# Editing a nanobody against CheX

The target was chemotaxis protein CheX from a Deltaproteobacteria bacterium: MRTAVEAKMSTAAELCQNVQDLFGEAVSRALADIFSEMIPLPLGAAGDVEKRPEQFEDGFSALVGFVGDRRGLFGIHCNRELGQQCYQAMLGMDDDGTDEDIRDLVGEVANMLAGGVKAFLLDTGMSIEIAVPQVFSGGRYQVYLPAGGRWNGWVFQVNDAEILVELKLLD

The starting nanobody, numbered sequentially along its chain, was: DVQLVESGGGLVQPGGSLRLSCAASESNFDLNNMAWYRQGPGEQRELVAVILGGNFRYYADSVKGRFTISRDNAKNMVYLLMSNLRPEDTAVYYCNRLHGEPWGQGTQVTVSS

Folding the sequences together gives this model.
Amino acid sequence: MRTAVEAKMSTAAELCQNVQDLFGEAVSRALADIFSEMIPLPLGAAGDVEKRPEQFEDGFSALVGFVGDRRGLFGIHCNRELGQQCYQAMLGMDDDGTDEDIRDLVGEVANMLAGGVKAFLLDTGMSIEIAVPQVFSGGRYQVYLPAGGRWNGWVFQVNDAEILVELKLLD
Amino acid sequence: DVQLVESGGGLVQPGGSLRLSCAASESNFDLNNMAWYRQGPGEQRELVAVILGGNFRYYADSVKGRFTISRDNAKNMVYLLMSNLRPEDTAVYYCNRLHGEPWGQGTQVTVSS
Repeated sequence: MRTAVEAKMSTAAELCQNVQDLFGEAVSRALADIFSEMIPLPLGAAGDVEKRPEQFEDGFSALVGFVGDRRGLFGIHCNRELGQQCYQAMLGMDDDGTDEDIRDLVGEVANMLAGGVKAFLLDTGMSIEIAVPQVFSGGRYQVYLPAGGRWNGWVFQVNDAEILVELKLLD
Repeated sequence: DVQLVESGGGLVQPGGSLRLSCAASESNFDLNNMAWYRQGPGEQRELVAVILGGNFRYYADSVKGRFTISRDNAKNMVYLLMSNLRPEDTAVYYCNRLHGEPWGQGTQVTVSS
């Protein structure tokens, strides 16, 4: 029952040197799919982030917990202007949307990201279950993560702004 | 490939209601980014409503409060419930993925006394 798809996924897993690299590849692929299929804006290549931001300003954030073979959280963050641009691009019009519209969109993106990561990891033999996203927004706010574990962050360029994606691996 | 088939259109009086259906030909078709569009006589196709995987919904201003988009994943269906129909709602209605191609034949809705 071995297939060409299984062989290809095994090769991709062989290129990843650790769990963090595997999650990074999964995030990049999932986000690229979202921006190619739902939000038609160019998505730049991932850049590594060494330090987690202490606070966020005039923006939107979503957290998605996961459990299973690994446990942790994903975070996705964007500023208000980029959130509005994503909303406009998705609908094909110049409507900025309300804050509620943008929060709902960011929550959907977080859910789709987590789902895409889940699907990619399953093809490598790792199974996780995704929780419902929690969404935050405001003029100035902090997003707290559980203590311990290992943190990774990636930025993706969209227009003249950035989407921050983060991972907290608790085990 | 997957085909999307619209149905449920017809002739209705102003103030009436119709429910449009959109069937995907394959049960594994992902319904997480679906939309209804319409094209009236001599008009360009316009976005009417959007449904994403979770709570996100969008409605064009011209139909807010009168139209409701919904999904039934078990039946692999997307619906558009149209209430309080007006003559300007007369159009061919299409469903598709957001930004998707190709387009189906659509279903005609005619609102006329």

All structures and outcomes here were computed, by predicting each complex and assessing its interface, rather than measured.

Round 1. The predicted effect of L52D, F56Y and L98K together was strongly negative. In the starting binder, Leu52 and Phe56 in CDR2 and Leu98 in CDR3 all rested against the target's Met90, and Leu52 also met Met38 and Glu108. The variant could not be placed reliably on CheX. Charges probably suited this greasy patch poorly, especially an aspartate beside Glu108, but no edit was tested alone.

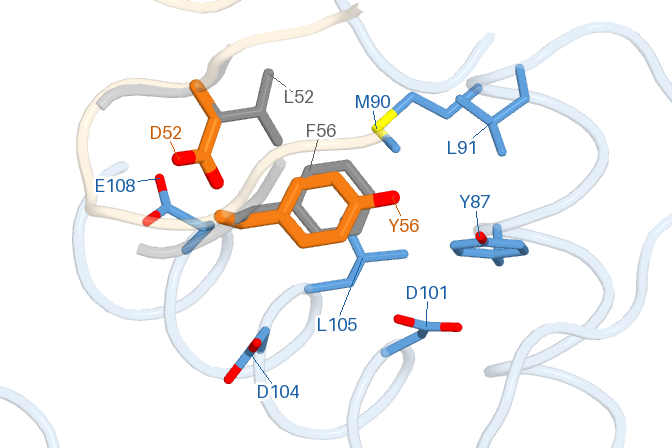
F56Y and L52D overlaid on the earlier pose near target Tyr87, Met90 and Glu108, with old side chains gray, new ones orange and target residues blue. In every panel, a dashed line is a polar contact in that particular model; some don't hold up in repeat predictions, and the text doesn't count them.

Round 2. With N33F, L52Q and F56W, predicted affinity decreased sharply. The binder's Asn33 had only grazed target Glu37, while Leu52 and Phe56 shared target Met90. No dependable pose emerged, so it is only a guess that glutamine was too polar or the new rings too bulky.

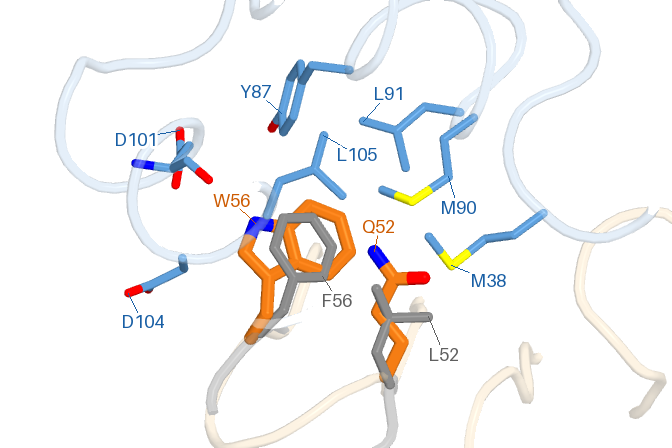
F56W and L52Q overlaid on the earlier pose, near target Met38, Tyr87 and Met90.

Round 3. G54S with Y58F was expected to make a weaker binder. Ser54 kept the backbone hydrogen bond to target Glu108, and Phe58, like the tyrosine, lay against target Leu91 and Met93. However, the binder's neighboring Gly53 lost its own backbone bond to Glu108, which may explain the decline.

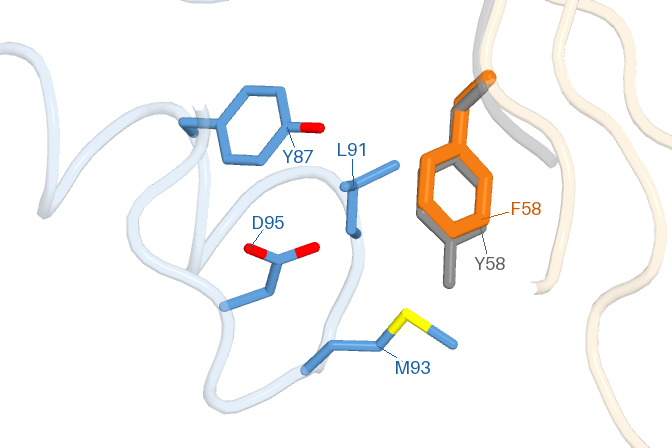
Y58F beside target Tyr87, Leu91, Met93 and Asp95.

Round 4. The combination of G54R, N55H and H99Y was predicted to be very harmful. In the incumbent, still the starting design, Gly54 bonded to target Glu108 and Asn55 made only glancing contact. His99 leaned on target Pro40 and hydrogen-bonded to the backbone of Met90. The variant's placement was too uncertain to show which interaction suffered.

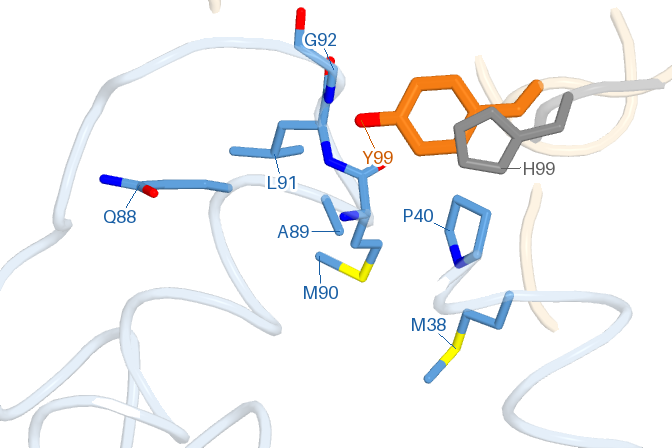
H99Y overlaid on the earlier pose, near target Pro40, Ala89 and Met90.

Round 5. N33L, N55I and L98P increased predicted affinity, and this variant became the incumbent. Two scarcely engaged asparagines gave way to hydrophobic side chains: Leu33 reached target Met38 and Met90, while Ile55 lay along Asp104, Gly107 and Glu108 and made a backbone hydrogen bond to Glu108. The binder's Val50 and Leu52 also picked up target Leu91 and Met112, respectively. This broader packing plausibly outweighed Pro98's retreat from Met90 and the loss of Gly53's bond to Glu108.

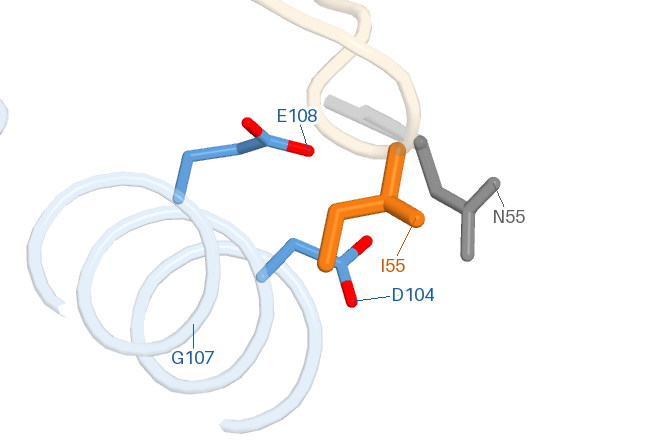
N55I beside target Asp104, Gly107 and Glu108.

Round 6. Y58F alone was predicted to be harmless but no real help, so the incumbent kept Tyr58. Either ring covered target Leu91 and Met93, suggesting that the hydroxyl contributed little.

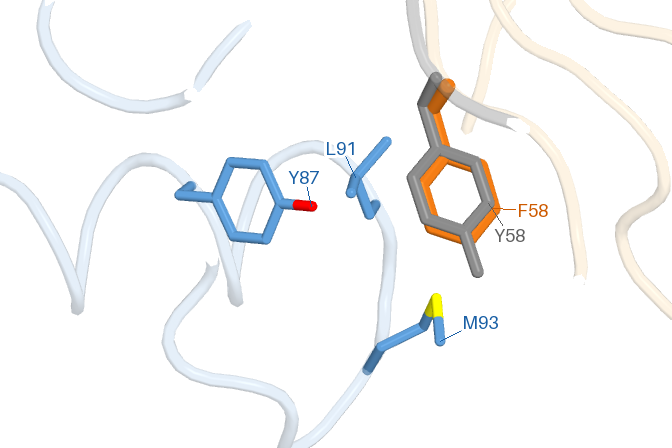
Y58F beside target Tyr87, Leu91 and Met93.

Round 7. L52W had a positive predicted effect and was carried forward. Leucine had contacted target Met38, Met90, Glu108 and Met112; tryptophan kept these and extended to Ile39 and Val109. As the only edit, it earned the credit, probably because its broad ring filled this mostly hydrophobic site more completely.

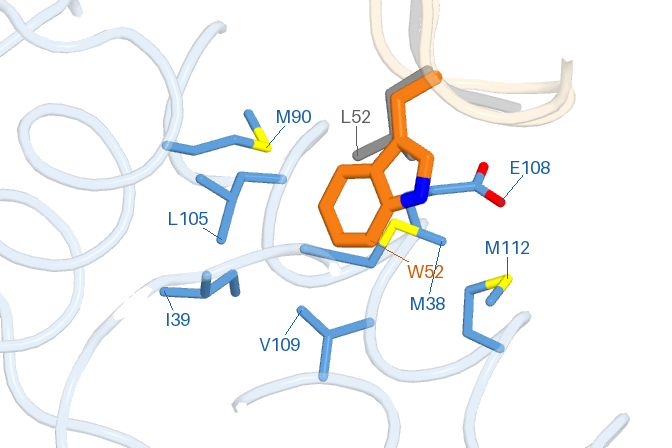
L52W among target Met38, Ile39, Met90, Glu108, Val109 and Met112.

Round 8. Adding N32I and G54S was expected to give a stronger binder, and both edits joined the incumbent. Ile32 settled against target Met112, which asparagine had merely brushed. Ser54 retained the backbone bond to target Glu108 and added a hydrogen bond to Asn111. Either edit could account for the gain. The Asn111 bond had not appeared with G54S in round 3, so serine's value may depend on its surroundings.

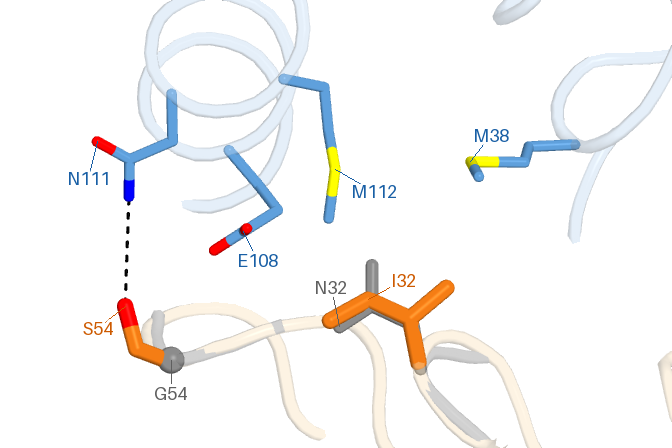
G54S and N32I with target Met38, Glu108, Asn111 and Met112.

Round 9. G53S by itself lowered predicted affinity greatly. Glycine had hardly engaged the target, whereas Ser53 pressed against Glu108 and formed a backbone bond to it, as did the binder's Phe56. Yet Ile32 shifted from target Met112 to Met38, and His99 lost its bond to the target's Met90 backbone. A side chain here may have disturbed the wider fit, despite the local gains.

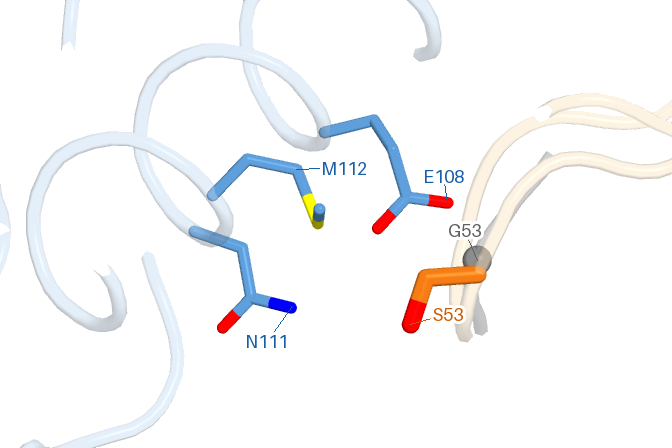
G53S near target Glu108, Asn111 and Met112.

Round 10. Pairing G53S with I55Y had a strongly negative predicted effect. Tyr55 reached target Asn111, Val132 and Pro133 but gave up isoleucine's contact with Asp104, and Ser53 made little contact. The binder's Ile32 and His99 suffered the same losses as in round 9, and Ser54 lost its bond to Asn111. The repetition pointed toward G53S, leaving the tyrosine's own effect unclear.

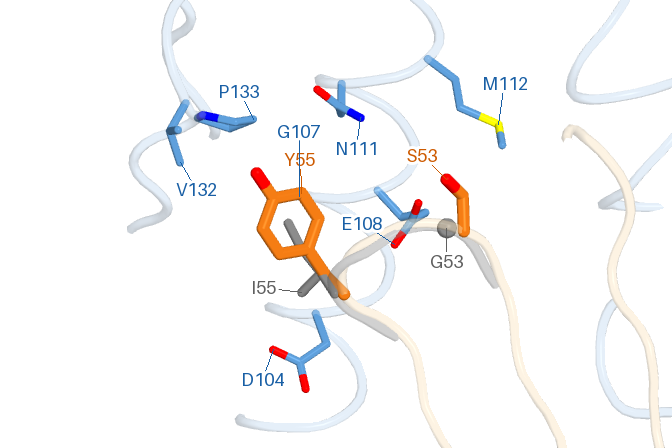
I55Y and G53S near target Glu108, Asn111, Val132 and Pro133.

Round 11. The variant with W52S and Y58F was expected to be a far weaker binder. Ser52 hydrogen-bonded to target Glu108 but abandoned tryptophan's contacts with Met38, Ile39, Met90, Val109 and Met112. Phe58 kept the tyrosine's partners and had been neutral in round 6, so emptying the hydrophobic site around position 52 was the likely cause.

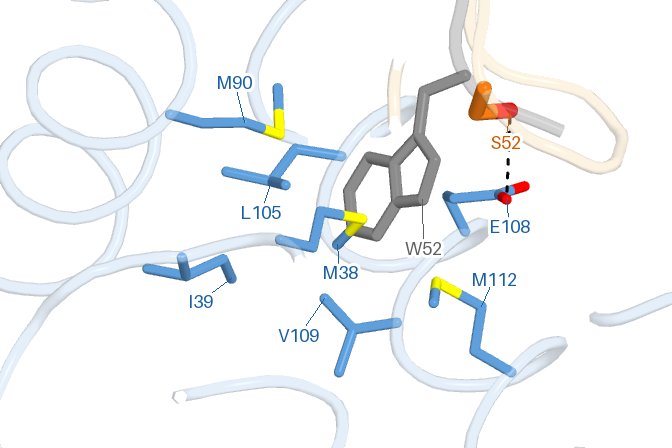
W52S among target Met38, Ile39, Met90, Glu108, Val109 and Met112.

Round 12. G53D, S54T and Y58D were predicted to be highly harmful together. The model gave no trustworthy arrangement from which to read new contacts. Judging from the incumbent, one aspartate would have sat near the target's acidic Glu108, and the other replaced the ring covering Leu91 and Met93. Threonine might also have upset Ser54's bond to target Asn111.

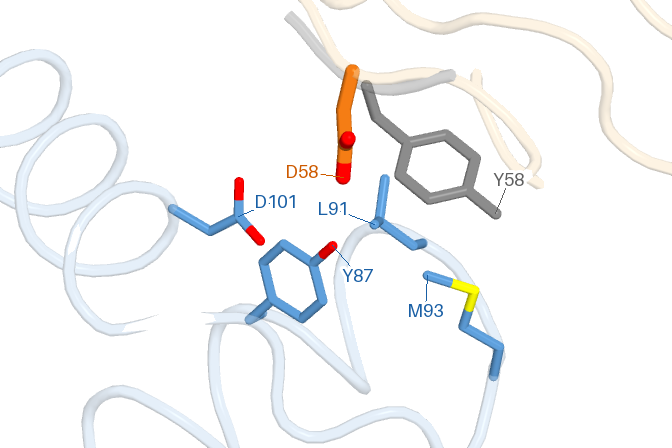
Y58D overlaid on the earlier pose, near target Tyr87, Leu91, Met93 and Asp101.

Round 13. After S54R, F56W and Y58G, predicted affinity fell steeply. The incumbent's Phe56 had nestled among target Tyr87, Met90, Leu91, Asp104 and Leu105. Larger residues at binder positions 54 and 56 may have crowded the interface while glycine removed Tyr58's packing, but without a reliable pose this remained conjecture.

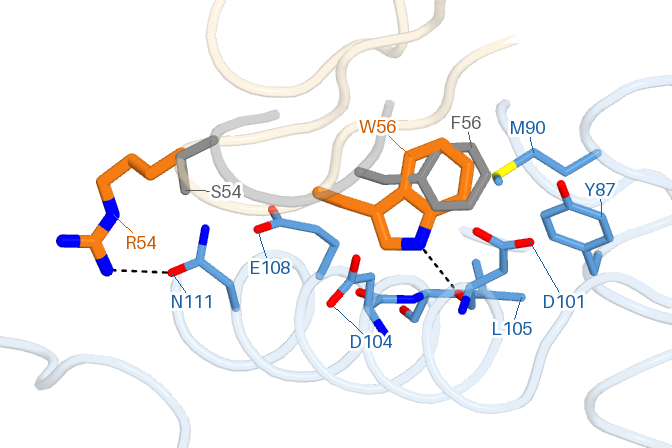
F56W and S54R with target Tyr87, Met90, Leu105, Glu108 and Asn111.

Round 14. For I32L, L33W and H99Y, the predicted effect was large and negative. Trp33 spread from target Met38 to Glu37 and Met90. Tyr99 stayed on target Pro40 but traded histidine's bond to the Met90 backbone for one to Gly92. Leu32 lost target Met112 and found no steady partner. Those losses may have outweighed the larger rings' added contacts, though no single edit could be blamed.

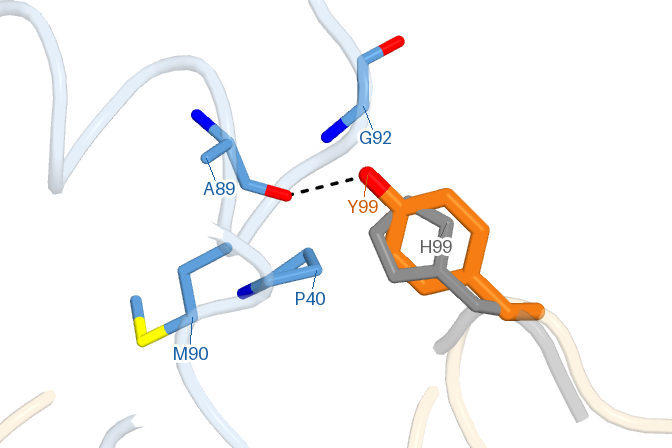
H99Y beside target Pro40, Ala89, Met90 and Gly92.

Round 15. I32L with Y58R was expected to bind much more weakly. Arg58 gained a hydrogen bond to target Tyr87 and a salt bridge with Asp95, but left Leu91 and Met93. Leu32 gave up target Met112 and only skimmed Met38. The binder's Leu47 also lost Leu91, and His99 its bond to Met90. The new polar interactions apparently could not repay these losses.

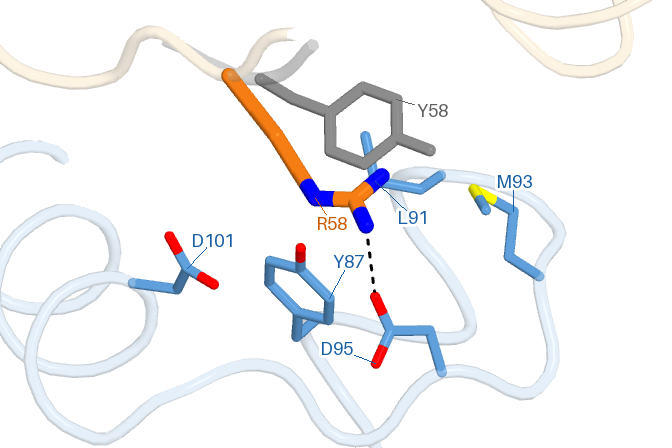
Y58R near target Tyr87, Leu91, Met93 and Asp95.

The best design was the incumbent from round 8, carrying N32I, N33L, L52W, G54S, N55I and L98P. It had a confidently modelled interface and was expected to be a far stronger binder than the start: DVQLVESGGGLVQPGGSLRLSCAASESNFDLILMAWYRQGPGEQRELVAVIWGSIFRYYADSVKGRFTISRDNAKNMVYLLMSNLRPEDTAVYYCNRPHGEPWGQGTQVTVSS

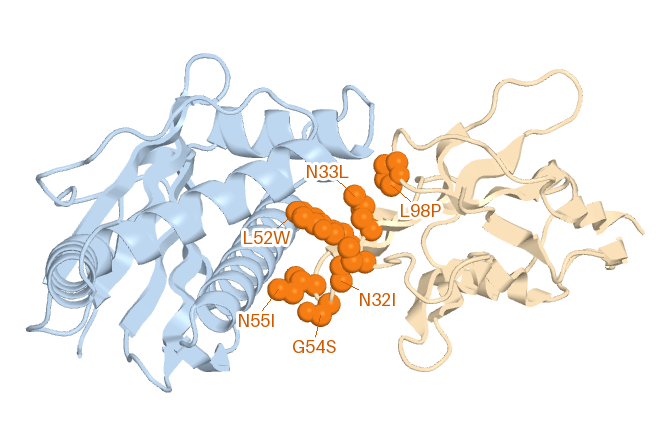
The final complex, with the target pale blue, the binder pale orange and side chains that differ from the start as orange spheres.

Against CheX, the predictions favored hydrophobic cover for a methionine-rich surface, supplied chiefly by CDR2. The clearest preference was for tryptophan at binder position 52, spanning target Met38, Met90 and Met112. Phe56 and an aromatic ring at 58, either tyrosine or phenylalanine, covered the area around target Leu91, alongside the binder's Leu47 and Val50. Aliphatic side chains at 32, 33 and 55 and serine at 54 were favored too, though only as parts of combined edits. Hydrogen bonds completed the interface, from Ser54 and Ile55 to target Glu108, from Ser54 to Asn111, and from His99 to the backbone of Ala89 and Met90.

The predictions also favored keeping glycine at binder position 53. Less certainly, because the edits came in groups, they argued against polar or charged residues at 52, charge or glycine at 58, larger rings at 56 or 99, arginine at 54 and leucine at 32. A new hydrogen bond or salt bridge did not raise predicted affinity when it came with the loss of established hydrophobic packing.